The target is the Peptidase M15A C-terminal domain-containing protein.

Target sequence: MERKDIIKELSQYFSIVELVGPKEYGRDKDLCWRYLRTELLHTILVLRKDILKTPMTINTWKSGGRFDERGFRNNISDIVKSKTVSGSLYISPHMLGAAIDFDAKGMTAEEARNKIIQSQDLLPCPIRLESGTNWVHIDVYDSLGSIKKVTMF

Starting minibinder: MSPGEKLLKKMLKLYESTDKLLKDVHKKIKKSKGKDKKELKEEFDILEKIIELLSIGIAVVNNIVKAIKRKQ

Predicted starting complex, target first:
């Protein structure tokens, strides 16, 4: 699928405000789609439509909820503006538009992870899946070297 | 800061500069008509692809930098 087609289909299930924060949306509106990798968007579509088949709660800030950092996180400007970075430089998959955190309606995080693992052949690309959390984290951060569809971490 | 981390910061700066250029092109599209608008939209599409490639490249370099640090 081409990026334009993925976004068109994904828009039937999600608004861009669910994938970015209020600061990014306030500044850039629908231009915010550019922050999100094609592979991530395609993965979200497959998860929602074909694997989990239930609503996924990502960001909720626009509807009055508490979540505003479960999609894209704008940390790039802060790192670039710093004259010196002490210690290790940390680059989150969220700041590269390569990750989401979510809850799947009607199941626990562990149940959702198990469904993803069981249906991993449907995934459009390799992903990483975080274990042991009360939410589901997935990312497409660096799939180039992976031979598995799902890598747990 | 290690040499690899300095490279990552330069790549992040390039990403931010490219994003700024994309926004500038978007503003020009709003003020443009006809053939000029079509050419600007093509430029916008190219810049959008470049930003995605930079995002992927940053992730790859970051993993290499982390791997080198683990061996030290």
């Amino acid at each position: 699928m081409e990026r334009k087609d993925i976004i068109k289909e994904l828009s039937q299930y999600f608004s861009i405000v669910e994938l970015v924060g209020p600061k990014e949306y306030g500044r850039d509106k629908d231009l915010c789609w550019r922050y999100l990798r094609t592979e991530l968007l395609h993965t979200i579509l497959v998860l929602r439509k074909d694997i989990l088949k239930t609503p996924m709660t990502i960001n909720t800030w626009k509807s009055g909820g508490r979540f505003d950092e479960r999609g894209f996180r704008n940390n790039i400007s802060d790192i670039v503006k710093s004259k010196t970075v002490s210690g290790s430089l940390y680059i989150s998959p969220h700041m590269l538009g390569a990750a989401i955190d979510f809850d799947a309606k009607g199941m626990t995080a562990e149940e959702a992870r198990n469904k993803i693992i069981q249906s991993q052949d449907l995934l459009p690309c390799p992903i990483r899946l975080e274990s042991g959390t009360n939410w589901v984290h997935i990312d497409v951060y660096d799939s180039l070297g992976s031979i598995k569809k799902v890598t747990m971490f | 800061m290690s040499p690899g981390e300095k490279l990552l910061k330069k790549m992040l700066k390039l990403y931010e500069s490219t994003d700024k250029l994309l926004k500038d092109v978007h503003k020009k599209i709003k003020k443009s008509k006809g053939k000029d608008k079509k050419e600007l939209k093509e430029e916008f599409d190219i810049l959008e692809k470049i930003i995605e490639l930079l995002s992927i490249g940053i992730a790859v370099v970051n993993n290499i930098v982390k791997a080198i640090k683990r061996k030290q």

All structures and outcomes described here were computed, and none has been tested by experiment.

## Design 1: L12S/E48Q

In the binder's first helix, L12 lay against target I76 and I79, while E48, in the second helix, only grazed target R3 and R34. Predicted binding was much weaker, and the starting design remained the running best. No reliable bound arrangement emerged. A small, polar serine probably could not cover the two isoleucines as leucine had, though E48Q may have contributed.

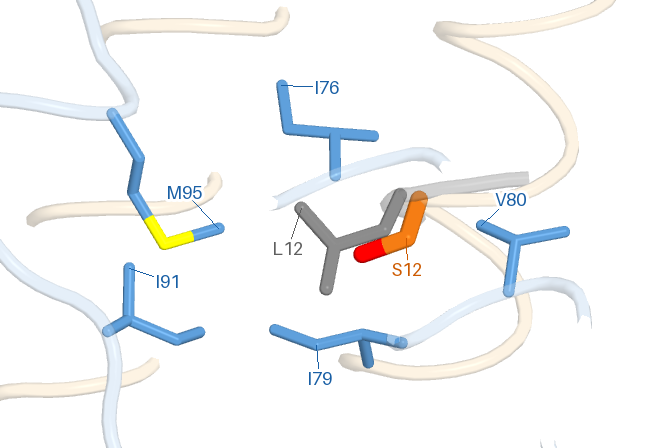
L12S overlaid on the earlier pose near target I76 and I79, with the old side chain gray, the new one orange and target residues blue. In every panel, a dashed line is a polar contact in that particular model; the discussion ignores those that don't recur across predictions.

## Design 2: L12Q/Y15V/D19T/I56L

Binder L12 and Y15 both touched target I76, D19 formed a salt bridge with target R34, and I56 rested on target R37. The set was predicted to be strongly deleterious. Again the binder could not be placed with confidence. Poorer hydrophobic cover for I76 and removal of the charge facing R34 are both plausible causes.

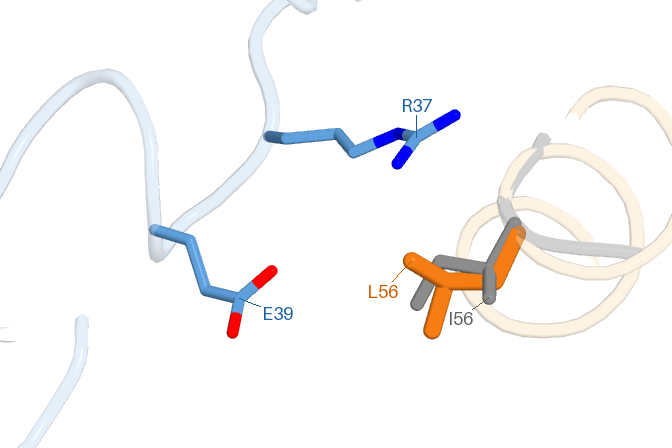
I56L overlaid on the earlier pose, beside target R37 and E39.

## Design 3: L8W/K13L/E16H/K23Y

L8 sat on target L89 and I91, and K13 on target V80. E16 hydrogen-bonded to target S77, and K23 paired with target D28, close to two arginines. Predicted binding fell sharply. W8 added target Y90, and both L13 and H16 touched V80, but the bonds to S77 and D28 disappeared. Binder E5 and K9 also lost their hydrogen bonds to the target backbone, perhaps because the bulky tryptophan unseated that end of the helix.

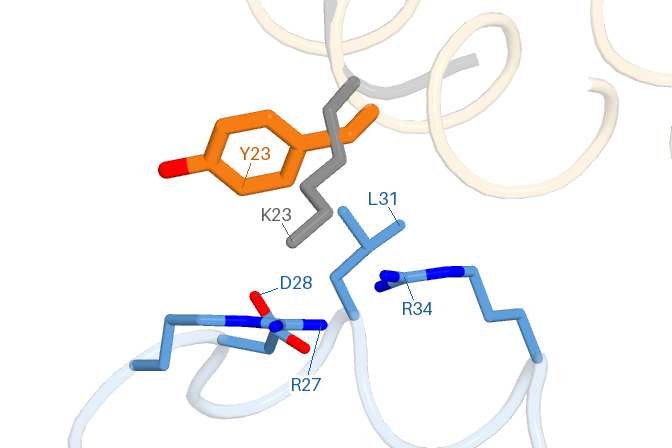
K23Y among target R27, D28, L31 and R34.

## Design 4: E16D/D19Y

These edits replaced the binder's partners for target S77 and R34, respectively. The design was predicted to bind more weakly. D16 still bonded to S77, while Y19 gave up the salt bridge to lie against target Y35. That trade may have been a poor one, and binder E5 and L12 also lost touch with target L89 and I79.

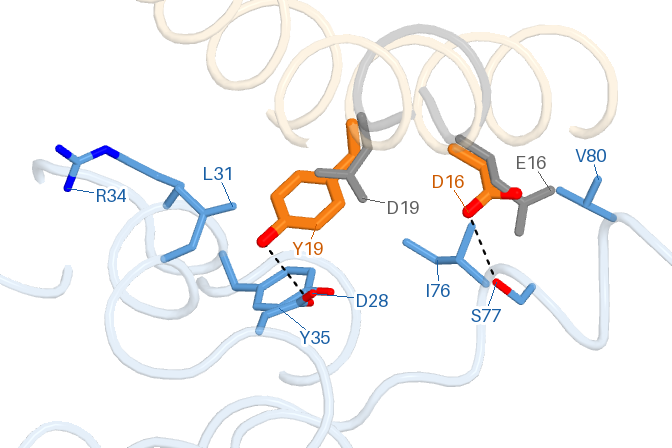
E16D/D19Y with target R34, Y35 and S77.

## Design 5: L22F/S55F

L22 leaned on target R34, and S55 hydrogen-bonded to target R37 and the backbone of L96. Predicted binding was stronger, and this became the running best. F22 reached target L31 as well as R34, and F55 settled among target Y35, I76 and L96. Filling that largely nonpolar site probably outweighed the serine's hydrogen bonds, although the contributions of the two rings were not separated.

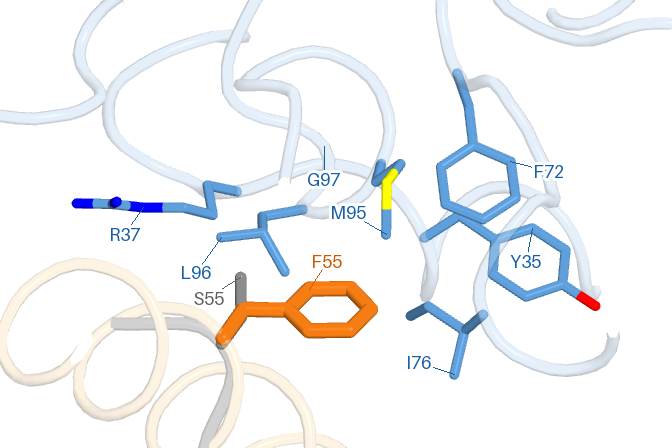
S55F with target Y35, R37, I76 and L96.

## Design 6: Y15F/E16M/N62D/N63R

In the new running best, Y15 touched target I76, and E16 lay on target I76 and V80, no longer bonded to S77. N62 contacted target I91 and Y141, and N63 hydrogen-bonded to target Y141 and D142. Together the edits were predicted to be beneficial, and all four were carried forward.

F15 stayed on I76, and M16 spread across target I76, S77 and V80. D62 kept the asparagine's partners, and R63 formed a salt bridge with target D142. Methionine likely suited its greasy surroundings better than glutamate, and the new charge pair may also have helped.

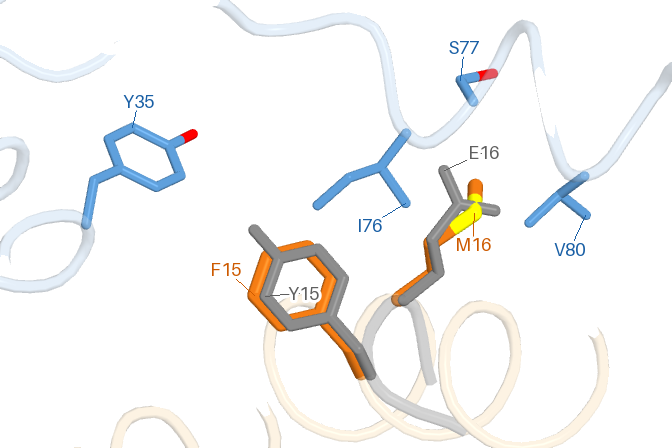
Y15F/E16M beside target I76, S77 and V80.

## Design 7: E5D/K13F/F55L/D62G

E5 hydrogen-bonded to the backbone of target L89, K13 touched target V80, F55 filled its nonpolar site, and D62 bonded to target Y141. Predicted binding was weaker than for design 6. F13 kept the V80 contact, but D5 lost the backbone bond, L55 no longer reached target I76, and G62 scarcely met Y141. Any of the three shortened residues could have been responsible.

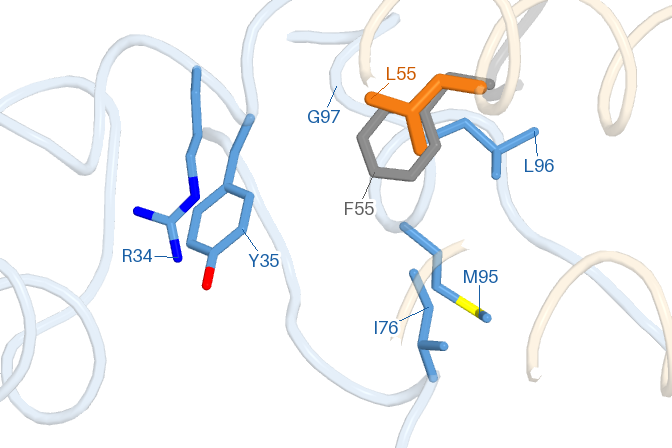
F55L with target Y35, I76 and L96.

## Design 8: L12W/D19W/I51E/K69Y

L12 covered target I76 and I79, and D19 paired with target R34. I51 merely brushed that arginine, as K69 did target G87 and S88. The combination was predicted to be highly deleterious. With no dependable complex to inspect, the cause is uncertain. Tryptophan may have been too large at binder position 12, the salt bridge could no longer form, and E51 put a charge in place of a hydrophobic residue.

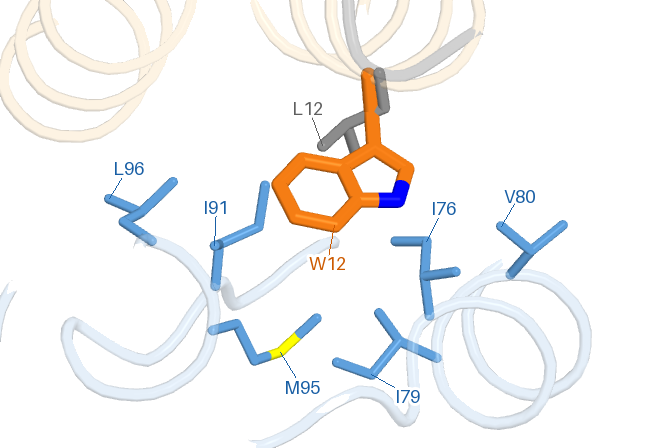
L12W near target I76, I79 and I91.

## Design 9: L12M/H26D

Here the leucine on target I76 and I79 changed along with H26, which rested on target L31. Predicted binding weakened. M12 kept both isoleucines and added target I91, and D26 still touched L31, so the edited residues' contacts do not explain the result. Indirect effects may have mattered, since binder K9 came off target V80 and binder F22 off L31.

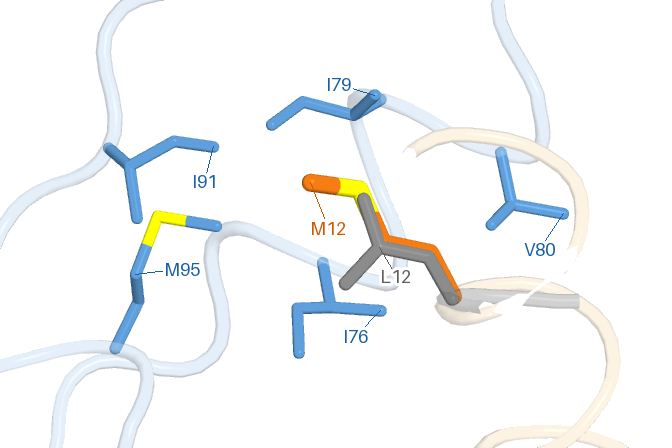
L12M with target I76, I79 and I91.

## Design 10: F44L/I46M

F44 touched target L31, whereas I46 had no lasting contact with the target. These edits were predicted to be neutral and were not kept. Neither new residue engaged the target steadily, and binder D19 gained a hydrogen bond to target Y35. The ring at position 44 therefore seemed dispensable.

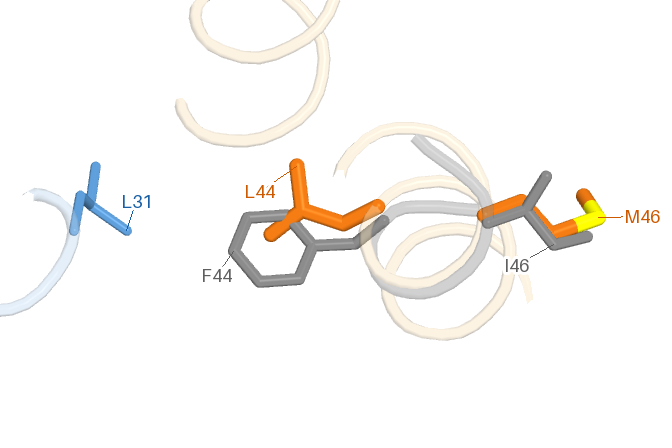
F44L/I46M and target L31.

## Design 11: L12M/F44L

Two earlier edits were combined, at the binder residues facing target I76 and I79 and target L31. Predicted binding was essentially unchanged. M12 again reached target I91, and L44 again left L31. Methionine, flexible and nonpolar, appeared to be an acceptable substitute for leucine in this setting.

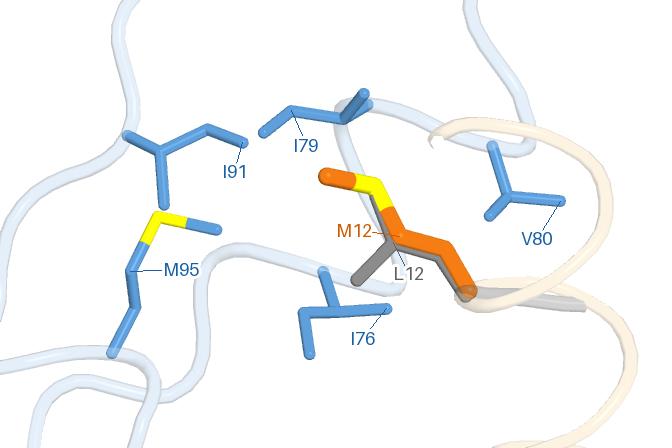
L12M amid target I76, I79, V80 and I91.

## Design 12: A59G/D62N

A59 and D62 both lay against target Y141, with D62 also hydrogen-bonding to it. The pair made little difference to predicted binding. G59 nearly lost contact, but N62 kept the bond and added one to the backbone of target I91, and binder R63 picked up Y141. Hydrogen bonding at position 62 may thus have mattered more than charge.

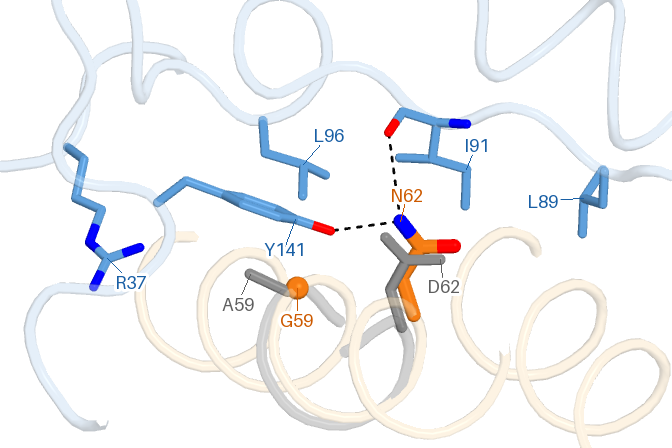
A59G/D62N near target I91, L96 and Y141.

## Design 13: K13W/I58M

K13 rested on target V80 and I58 on target L96. The prediction was neutral, leaving design 6 as the running best. Each new side chain kept its predecessor's single partner, suggesting that the large tryptophan found little extra surface to bury.

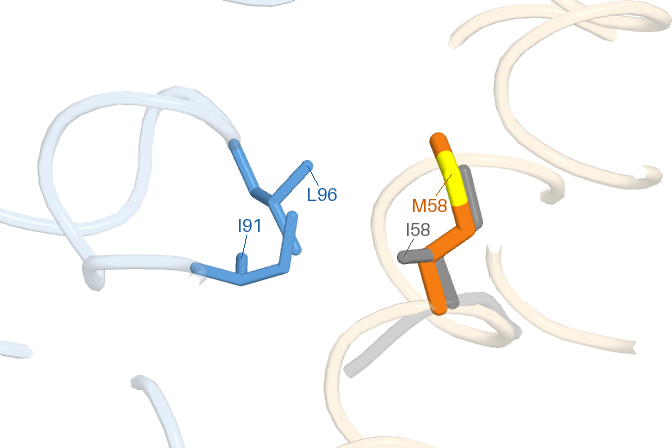
I58M beside target I91 and L96.

## Design 14: M16K/K23Y/F55S/R63N

M16 and F55 covered the hydrophobic surface around target I76, while K23 and R63 formed salt bridges with target D28 and D142. Binding was predicted to be far weaker. The binder shifted on the target and both bridges vanished. K16 hydrogen-bonded to target S77, and S55 and N63 recovered their starting bonds. These polar contacts apparently could not replace the lost packing and charge pairs.

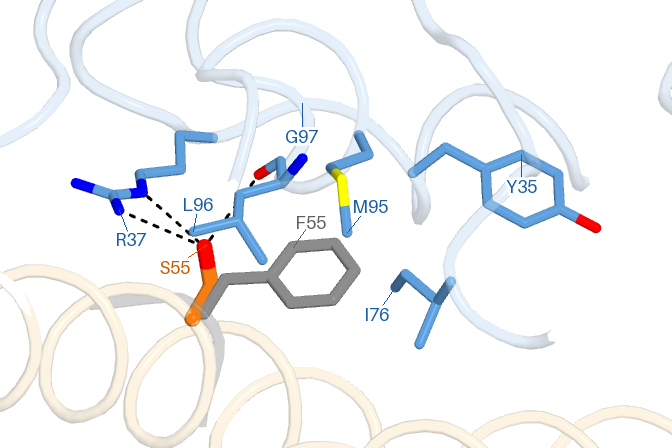
F55S with target Y35, R37, I76 and L96.

## Design 15: K9I/F22T/K23I/D24K

K9 touched target V80 and bonded to the backbone of target S82. F22 lay on target L31 and R34, K23 paired with target D28, and D24 had no regular partner. Predicted binding stayed about level. I9 moved to target L89, T22 and I23 made only glancing contact, and K24 remained free.

Removing K23 may have relieved repulsion from target R27 and R34, offsetting the lost bridge. The tolerance of F22T also hinted that F55 had been the more useful ring in design 5.

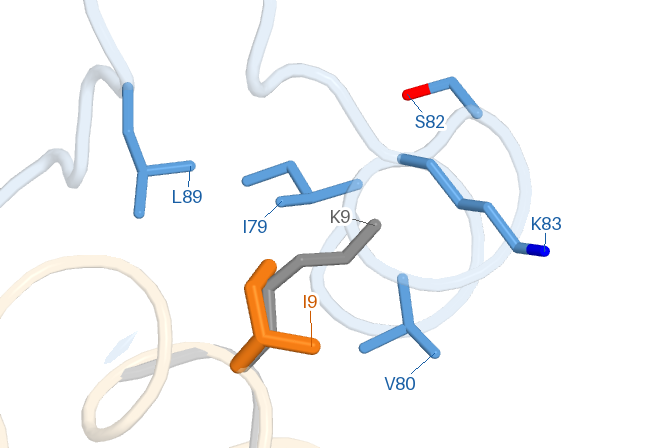
K9I near target V80, S82 and L89.

## Design 16: H26D/F44L

H26 and F44 both contacted target L31. Changing them together was predicted to be neutral. D26 stayed on L31, L44 did not, and binder D19 bonded to target Y35. Since H26D and L12M were each tolerated alongside F44L, the loss in design 9 seemed to depend on the combination.

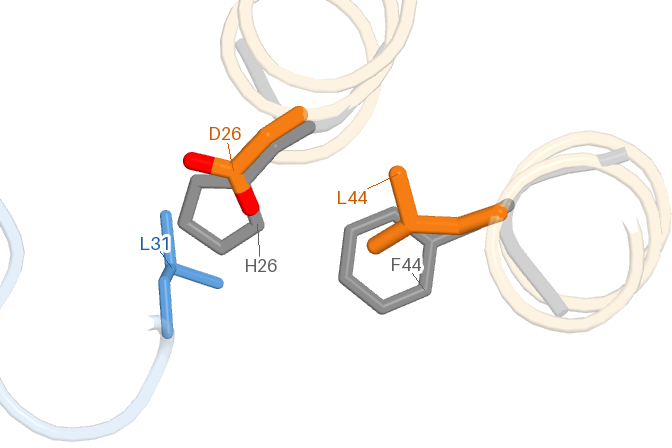
H26D/F44L around target L31.

## Design 17: E5T/E48D

E5 lay on target L89 and bonded to its backbone. E48 formed a salt bridge with target R3 and leaned on target R34. Predicted binding dropped steeply. T5 kept the packing without the hydrogen bond, and D48 kept the bridge without the R34 contact. Glutamate's reach may have mattered, but each of those contacts had also vanished in neutral designs, so they do not readily explain so large a drop.

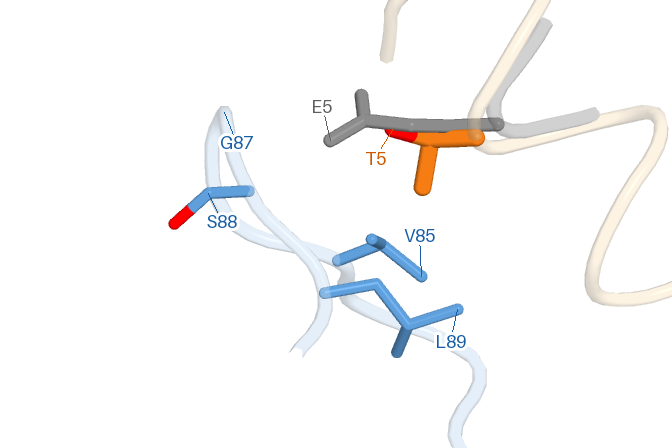
E5T beside target S88 and L89.

## What the target wants

The best overall was design 6, which carried Y15F/E16M/L22F/S55F/N62D/N63R. Its interface was modelled with confidence, and its predicted binding was much stronger than that of the starting design.

Final sequence: MSPGEKLLKKMLKLFMSTDKLFKDVHKKIKKSKGKDKKELKEEFDILEKIIELLFIGIAVVDRIVKAIKRKQ

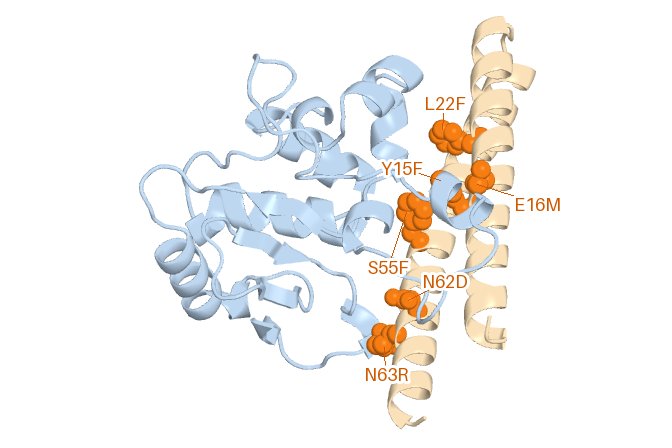
The final complex, with the target pale blue, the binder pale orange and the side chains that differ from the start as orange spheres.

The predictions favor hydrophobic cover for the surface around target I76. That means leucine, or in some settings methionine, at binder position 12, phenylalanine at 15 and 55, and methionine at 16, with L8 extending the cover to target L89 and I91. Around this core they favor complementary polar groups: D19 for target R34, R63 for target D142, aspartate or asparagine at 62 for target Y141, and glutamates retained at 5 and 48. Binder positions 9, 13, 22 to 24, 26, 44, 46, 58 and 59 each accepted a change in at least one combination, without gain.

The predictions argue against a polar or very bulky residue at binder position 12, a smaller one at 55, removing the acid at 19, and shortening both glutamates together. Because every design carried several edits, these preferences for individual positions remain inferences.